The target is chorismatase from Variovorax sp.

Target sequence: MRFQGETPSSSSLRVERLSLADSLALAADGPAPFAAIGYGTPERLDWMPPVDASVLSERGAVADVWHAAGPAVQTGRTGLVRWRADDHWLLGAIDLDESVEKQGLAELAHRAYRDLFATLDQSGIAHPLRIWNYLPQINGDGGGLERYRQFNLGRQDAFLEAGRAAFEGAPAACALGIHRGALSVRFLAGRRAPLPIENPRQVSADLAPVSRTPL

Starting nanobody, numbered sequentially rather than by an antibody scheme: DVQLVESGGGLVQPGGSLRLSCAASGRTSSIYGMGWFRQAPGKEREFVVAINRDGIITDAVSLEGRFTISRDNAKNTVYLQINSLRPEDTAVYYCASYTGKVLNFVNEEASFDYWGQGTLVTVSS

This is the structural model for those sequences.
């Protein structure tokens, strides 16, 4: 039995960046990690939904892998969100193929964020800690700025409709350009809000670094 | 109080389809969402799918999208369409409703306040 001490850490979350091979090895002899985001891999695994990003120049695909101390992970889908959760943490993934969608980027972003917020609200794991947006073709000539504007219009509408302050996810929210692939959103949430002071990292705000591309 | 009455269970062949209905009555204005659970012989009851007031659907990924929920608000009724039926889908199917906005994603059953009596679905060749 553990005394009530400084770190019962039953809800701690740790992240590491691994090669794809090393990340797959983690699941070979035991349970899969809590969740991962894979970059540059074509393979889709339930615990590591990929982002089709050509950001790797060295030796292939990498993944950001989250480790939780808690009990077994559950999986499900809420609207557009496929999620993995325990009783404290949730990682959600949205992937929309613009080539088969009839709606424009603003509407797709709106739908994505509505279902993101619905997942947070319904799960009770309601505090966004980090949001990653992966937008195809925003680093290109001319049209990239308008695509970014359209994405932000849809996102802002969803924030307003959900009654959420943009800042609940804003410190960790980013928009990253990718060459091609799905319009993708990844988000991490916790059951407890970050502390209101300058040290959100103790509430797992120390999340995996991801590559940023200027918009 | 909310009362839930399921119907539509029965015997079907593998590969077939079945549609279950659940009619809600009583204090239906308190319902935030409705959904379906199932319990196979010798197994624990498991979550299948739910739909909330805003039409947002939450389902279990393990069921591979073969289970589709829909709702008729005028009749306070939800439906479960089950396609490509398999023998392992044999179970008692329960309708349930919840009034709070939160579904416990690691124990969905704990979030549901009212339950129907269940309807048996048997899948056999």
């Amino acid at each position: 039995m553990r005394f009530q001490g400084e770190t019962p850490s039953s809800s701690s979350l740790r992240v590491e960046r691994l090669s794809l091979a090393d990340s797959l090895a983690l699941a070979a002899d035991g349970p899969a990690p809590f969740a991962a985001i894979g970059y540059g891999t074509p393979e889709r695994l339930d615990w590591m939904p990929p982002v089709d990003a050509s950001v790797l120049s060295e030796r292939g695909a990498v993944a950001d892998v989250w480790h939780a101390a808690g009990p077994a992970v559950q999986t499900g889908r809420t609207g557009l969100v496929r999620w993995r959760a325990d009783d404290h943490w949730l990682l959600g993934a949205i992937d929309l193929d613009e080539s088969v969608e009839k709606q424009g980027l603003a509407e797709l972003a709106h739908r994505a964020y509505r279902d993101l917020f619905a997942t947070l609200d319904q799960s009770g794991i309601a505090h966004p800690l980090r949001i990653w947006n992966y937008l195809p073709q925003i680093n290109g000539d001319g049209g990239g700025l308008e695509r970014y504007r359209q994405f932000n219009l849809g996102r802002q509408d969803a924030f307003l409709e959900a009654g959420r302050a943009a800042f609940e996810g804003a410190p960790a929210a980013c928009a990253l350009g990718i060459h091609r692939g799905a319009l993708s959103v990844r988000f991490l949430a916790g059951r407890r809000a970050p502390l209101p002071i300058e040290n959100p990292r103790q509430v797992s705000a120390d999340l995996a670094p991801v590559s940023r591309t200027p918009l | 109080d909310v009362q839930l009455v399921e119907s539509g269970g029965g015997l079907v062949q593998p590969g077939g389809s079945l549609r279950l209905s659940c009619a809600a009555s009583g204090r239906t204005s308190s319902i935030y969402g409705m959904g379906w659970f199932r319990q196979a012989p010798g197994k624990e009851r498991e979550f299948v799918v739910a739909i909330n007031r805003d039409g947002i659907i939450t389902d279990a990924v393990s069921l591979e999208g073969r289970f589709t929920i829909s709702r008729d608000n005028a009749k306070n009724t939800v439906y479960l369409q089950i396609n490509s039926l398999r023998p392992e889908d044999t179970a008692v199917y329960y309708c349930a409703s919840y009034t709070g906005k939160v579904l416990n994603f690691v124990n969905e059953e704990a979030s549901f306040d009212y339950w129907g009596q269940g309807t048996l679905v048997t899948v056999s060749s």

All structures and binding outcomes here are computed predictions, not measurements.

N104→R changes a residue in the binder's CDR3 loop that has no steady contact with the target. Would this variant be a stronger or a weaker candidate for binding? Stronger, the prediction suggests, and it becomes the baseline. R104 only grazes target Q122, S123, G124 and R191, but in CDR2, I56 gains packing on target T78 and R114, while some CDR3 contacts are lost. The benefit may come from a shift in how the binder sits.

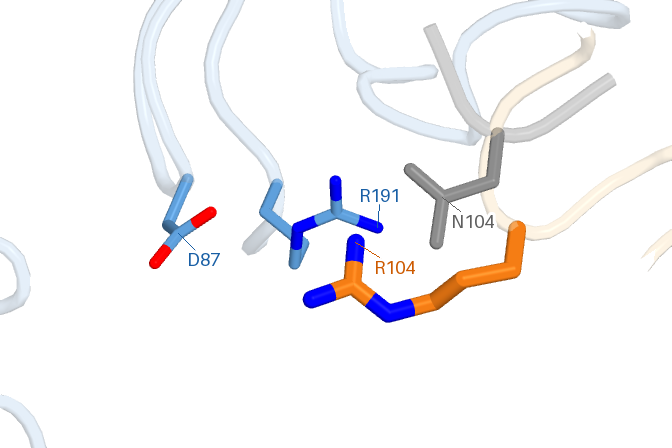
N104→R near target D87 and R191, with the old binder overlaid on the new pose (old side chain gray, new orange, target residues blue). In every panel, a dashed line is a polar contact in that particular model; the text counts only contacts that most of the models share.

In I56→W/Y98→T, binder I56 starts out against target T78, R114 and A118, and Y98 in CDR3 brushes target Q122. Is the pair likely to make the binder stickier? No, it is predicted to be far less sticky and is dropped. No reliable pose emerges. Tryptophan may be too bulky here, but the two effects cannot be separated.

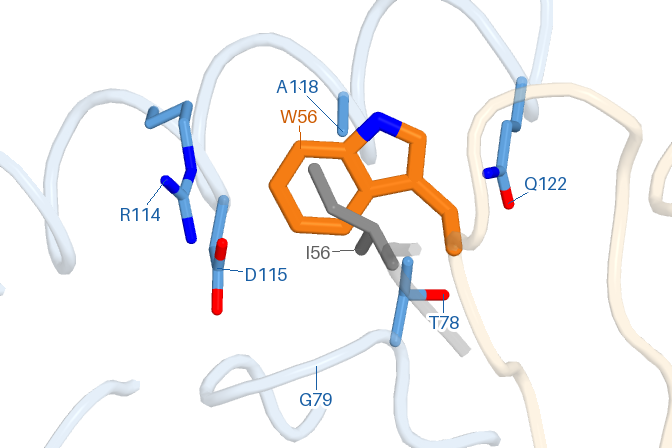
I56→W with target T78, G79, R114, D115, A118 and Q122.

K101→N replaces a CDR3 lysine that just reaches target D121. Is this variant worse at binding than the baseline? Yes, it is predicted to be far worse. N101 has no steady contact, and binder V102 and L103 also lose their hold on D121. A long, positive side chain may help keep the loop beside that acidic residue.

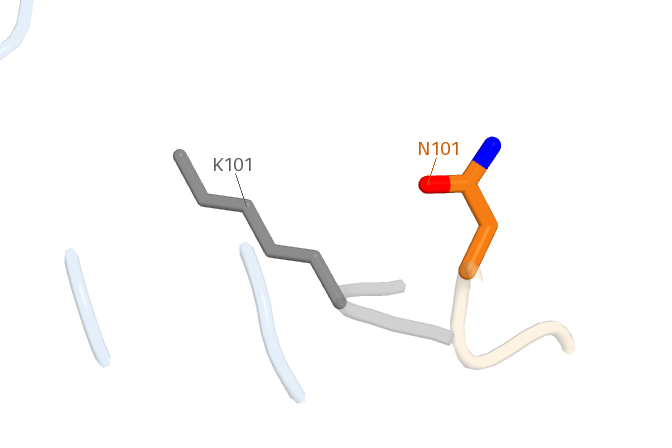
K101→N, with the old binder overlaid on the new pose and no target residue close enough to draw.

Consider N52→Y/V102→A, where N52 in CDR2 lightly touches target Q122 and V102 in CDR3 rests on target D121. Does it raise, lower, or preserve binding? It lowers predicted binding sharply, leaving the binder's placement uncertain. Crowding by tyrosine or lost packing with alanine could each contribute.

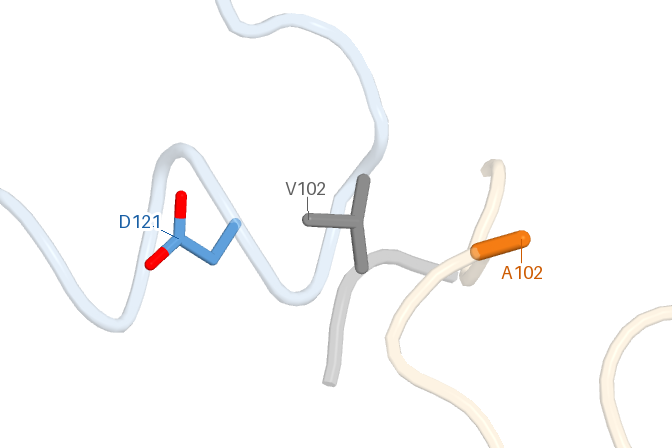
V102→A beside target D121.

L103→W/R104→P/F105→Y rewrites the middle of CDR3. Binder L103 makes backbone hydrogen bonds with target D121 and G124 and leans on Q122. Binder R104 has only glancing contacts, and F105 lies against target Q74, W83, A85 and S123. Would this be a stronger or a weaker candidate? Much weaker, by prediction, with no dependable pose. Proline may distort the loop, or the larger rings may not fit.

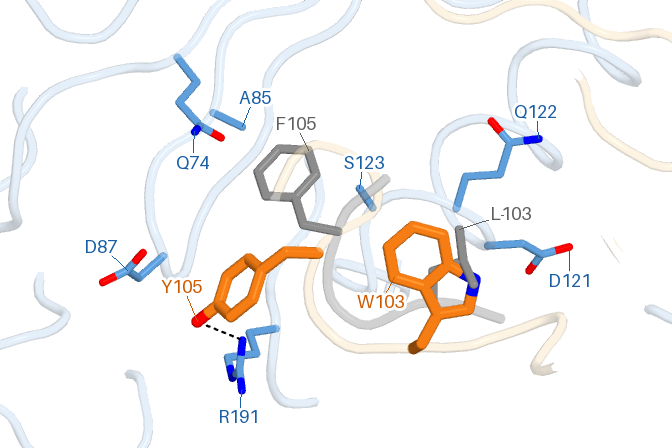
F105→Y and L103→W with target Q74, A85, D87, D121, Q122, S123 and R191.

I56→L/L103→I alters the branching of two binder residues, the first against target T78, R114 and A118, the second along target D121, Q122 and G124. Is it likely to make the binder stickier? No, predicted binding is about unchanged, and the baseline stays. L56 keeps T78 and A118, and I103 bonds to the Q122 backbone. Binder R104 gains a salt bridge to target D87, but lost packing elsewhere may offset it.

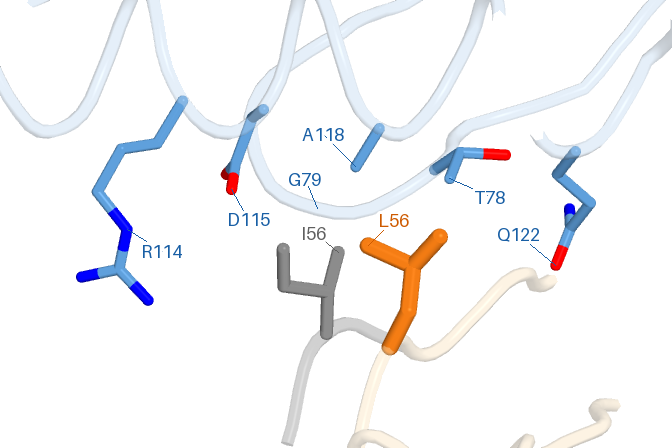
I56→L with target T78, G79, R114, D115, A118 and Q122.

I56→L/K101→R pairs the same CDR2 mutation, beside target T78, R114 and A118, with a change to the lysine that grazes target D121. Is this variant worse at binding than the baseline? No, it is predicted to be better, and both mutations are carried forward. L56 sits on T78 and A118, while R101 brushes D121 and Q122. Binder L103 now bonds to the target Q122 backbone, and binder R104 pairs with target D87. Keeping a positive charge at 101 plausibly suits this region, though neither mutation can take sole credit.

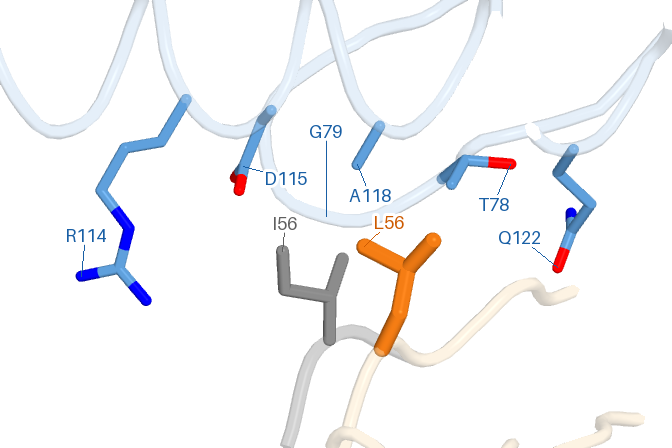
I56→L among target T78, G79, R114, D115, A118 and Q122.

Consider L103→I alone, at the binder residue whose backbone bonds to target Q122. Does it raise, lower, or preserve binding? It lowers computed binding, so leucine stays. The bond survives and binder F105 even adds contact with target I125, so the contacts do not explain the loss.

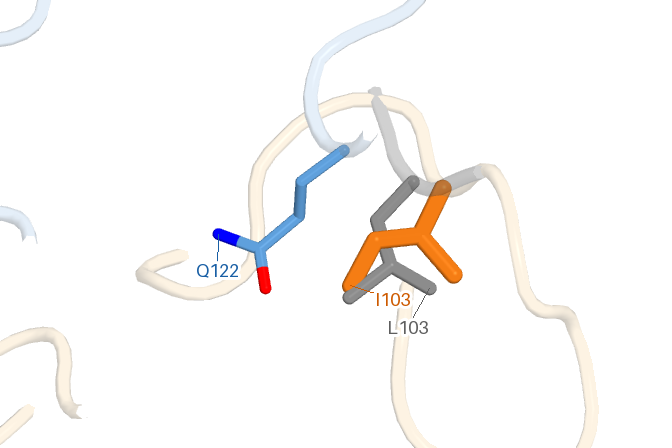
L103→I beside target Q122.

Y98→F/R101→E/V106→T changes three CDR3 residues around target Q122. V106 presses against it, while Y98 and R101 skim it, R101 also reaching target D121. Would this be a stronger or a weaker candidate? Far weaker, the prediction says. F98 and E101 have no steady contact, T106 hardly reaches Q122, and binder L103 loses its backbone bond. Repulsion between E101 and D121 would fit the earlier asparagine result, but the other mutations may share the blame.

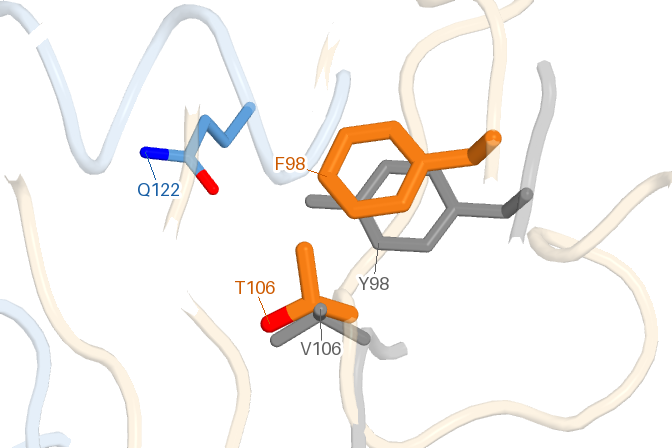
V106→T and Y98→F around target Q122.

I57→G/R104→Y replaces a CDR2 residue bonded through its backbone to target G79, and the arginine paired with target D87. Is it likely to make the binder stickier? No, it is expected to be far less sticky, and no trustworthy pose is found. Tyrosine cannot form the salt bridge, and glycine may loosen the CDR2 backbone.

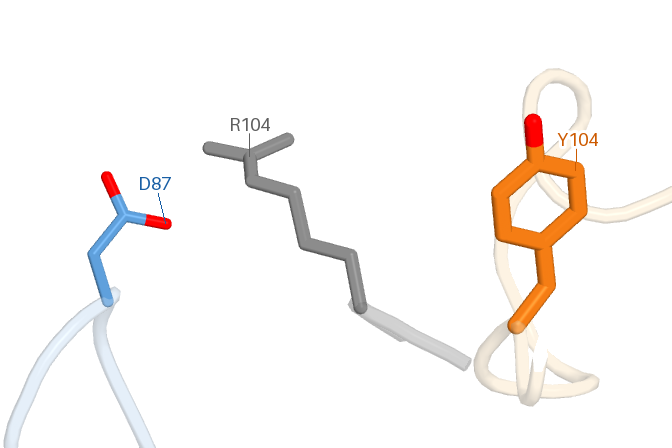
R104→Y beside target D87, with the variant overlaid on the earlier design's pose.

V102→P changes a binder residue in light contact with target D121 through G124. Is this variant worse at binding than the baseline? Yes, it is modelled as worse. P102 settles against target Q122, but binder L103 loses its backbone bond and R104 its salt bridge. Proline's rigid ring probably bends the loop away from the shape those bonds need.

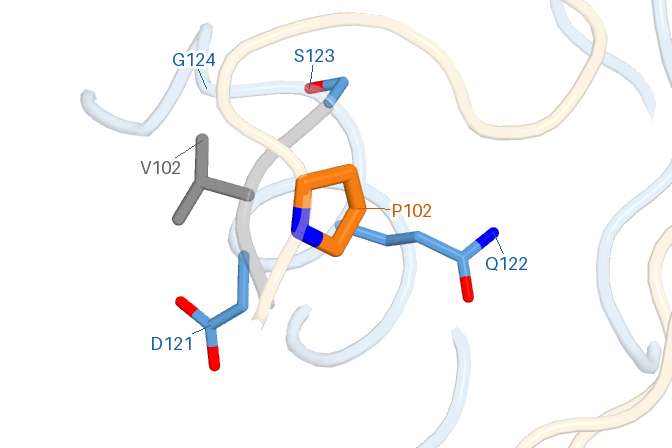
V102→P with target D121, Q122, S123 and G124.

Consider V102→Y/V106→A/E108→I in CDR3. V102 skims target D121 through G124, V106 rests on target Q122, and E108 has no steady partner. Does it raise, lower, or preserve binding? It raises predicted binding, and all three mutations join the baseline. Y102 lies on target G124, A106 on target D86 and D87, and I108 on target W83. Binder N52 and R101 gain hydrogen bonds to target Q122, while binder T58 loses one. A hydrophobic side chain plausibly suits W83 better than glutamate does, but the gain belongs to the set.

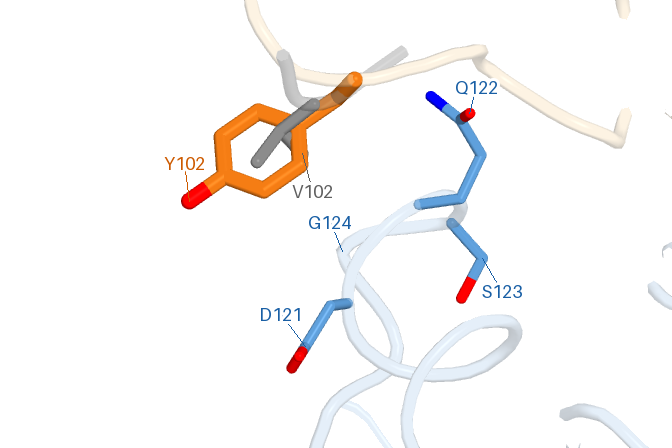
V102→Y with target D121, Q122, S123 and G124.

L56→T/Y102→L/F105→Q alters three binder contacts: L56 on target T78, A118 and Q122; Y102 on target G124; and F105 among target W83, A85, L90, T119, Q122 and S123. Would this be a stronger or a weaker candidate? Far weaker, as computed, with no settled pose. Polar glutamine probably suits that partly hydrophobic pocket poorly, although all three mutations could cost packing.

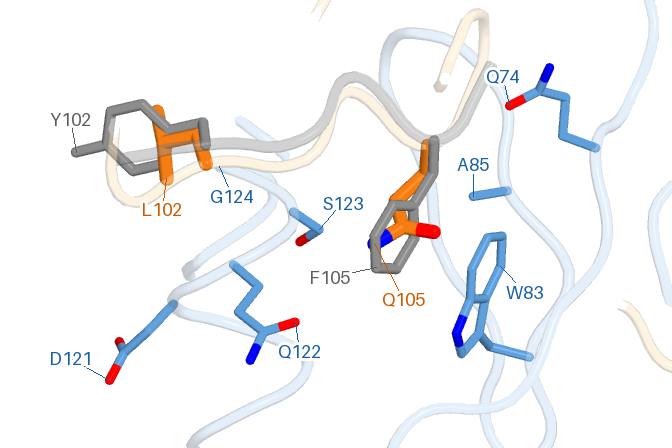
F105→Q and Y102→L with target Q74, W83, A85, D121, Q122, S123 and G124.

N52→F replaces a CDR2 amide that hydrogen-bonds to target Q122. Is it likely to make the binder stickier? No, it is predicted to be less sticky. F52 only brushes Q122, and the bond from binder R101 to that residue disappears too. The likely cause is that a phenyl ring cannot replace the amide's hydrogen bond.

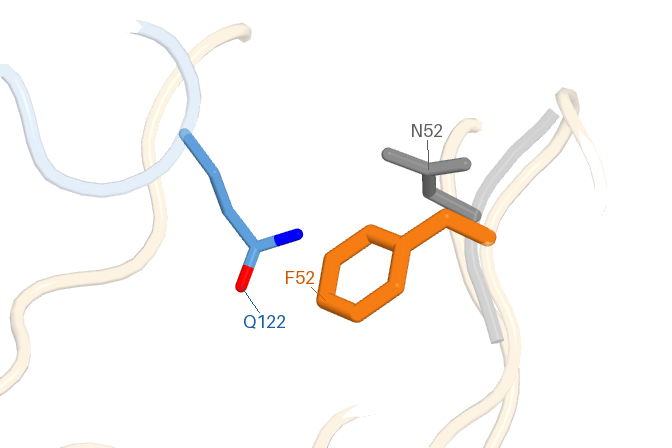
N52→F beside target Q122.

Y102→T/F105→T removes two binder rings, one on target G124 and one in the pocket around target W83 and L90. Is this variant worse at binding than the baseline? Yes, the prediction is worse, and the rings stay. T102 makes only faint contacts, and T105 keeps just target W83 and S123. Binder N52 and R101 lose their bonds to target Q122, though binder T58 regains one. Threonine is probably too small to cover these surfaces.

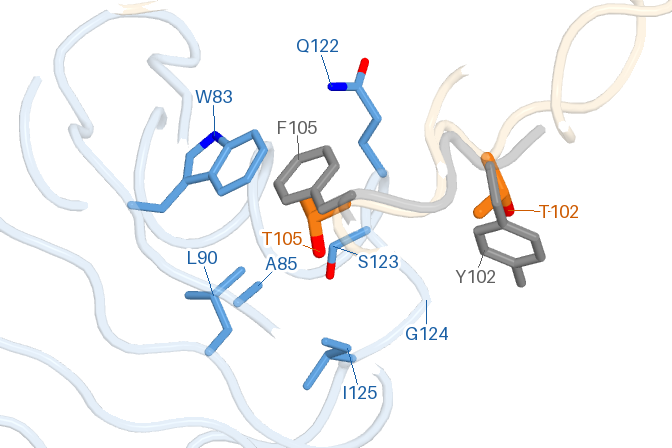
F105→T and Y102→T with target W83, A85, L90, Q122, S123, G124 and I125.

The best design carries I56→L/K101→R/V102→Y/N104→R/V106→A/E108→I. It has a confidently modelled interface and is predicted to bind far better than the start.

Final sequence: DVQLVESGGGLVQPGGSLRLSCAASGRTSSIYGMGWFRQAPGKEREFVVAINRDGLITDAVSLEGRFTISRDNAKNTVYLQINSLRPEDTAVYYCASYTGRYLRFANIEASFDYWGQGTLVTVSS

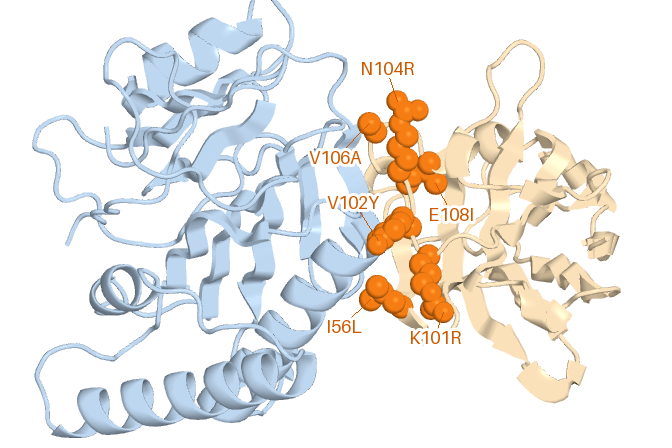
The final complex, with the target pale blue, the binder pale orange and the side chains that differ from the start as orange spheres.

The predictions favor a binder that grips in two places. In CDR2, I57 and D59 pair backbones with target G79 and R77, and acidic D59 also forms a salt bridge with R77, supported by framework V61. Binder T58 hydrogen-bonds to target T78. Position 56 suits a medium aliphatic residue against target A118, and position 52 a small polar partner for target Q122.

In CDR3, the predictions favor phenylalanine at 105 in the pocket beside target W83, with positive side chains at 101 and 104 near target D121 and D87. Leucine is preferred to isoleucine at 103, whose backbone bonds to target Q122. Aromatic 102, small 106 and hydrophobic 108 are favored as a group. The changes to avoid are proline in the middle of this loop, loss of the positive charge at 101, a ring at 52 and, judging from combined mutations only, a small or polar residue at 105.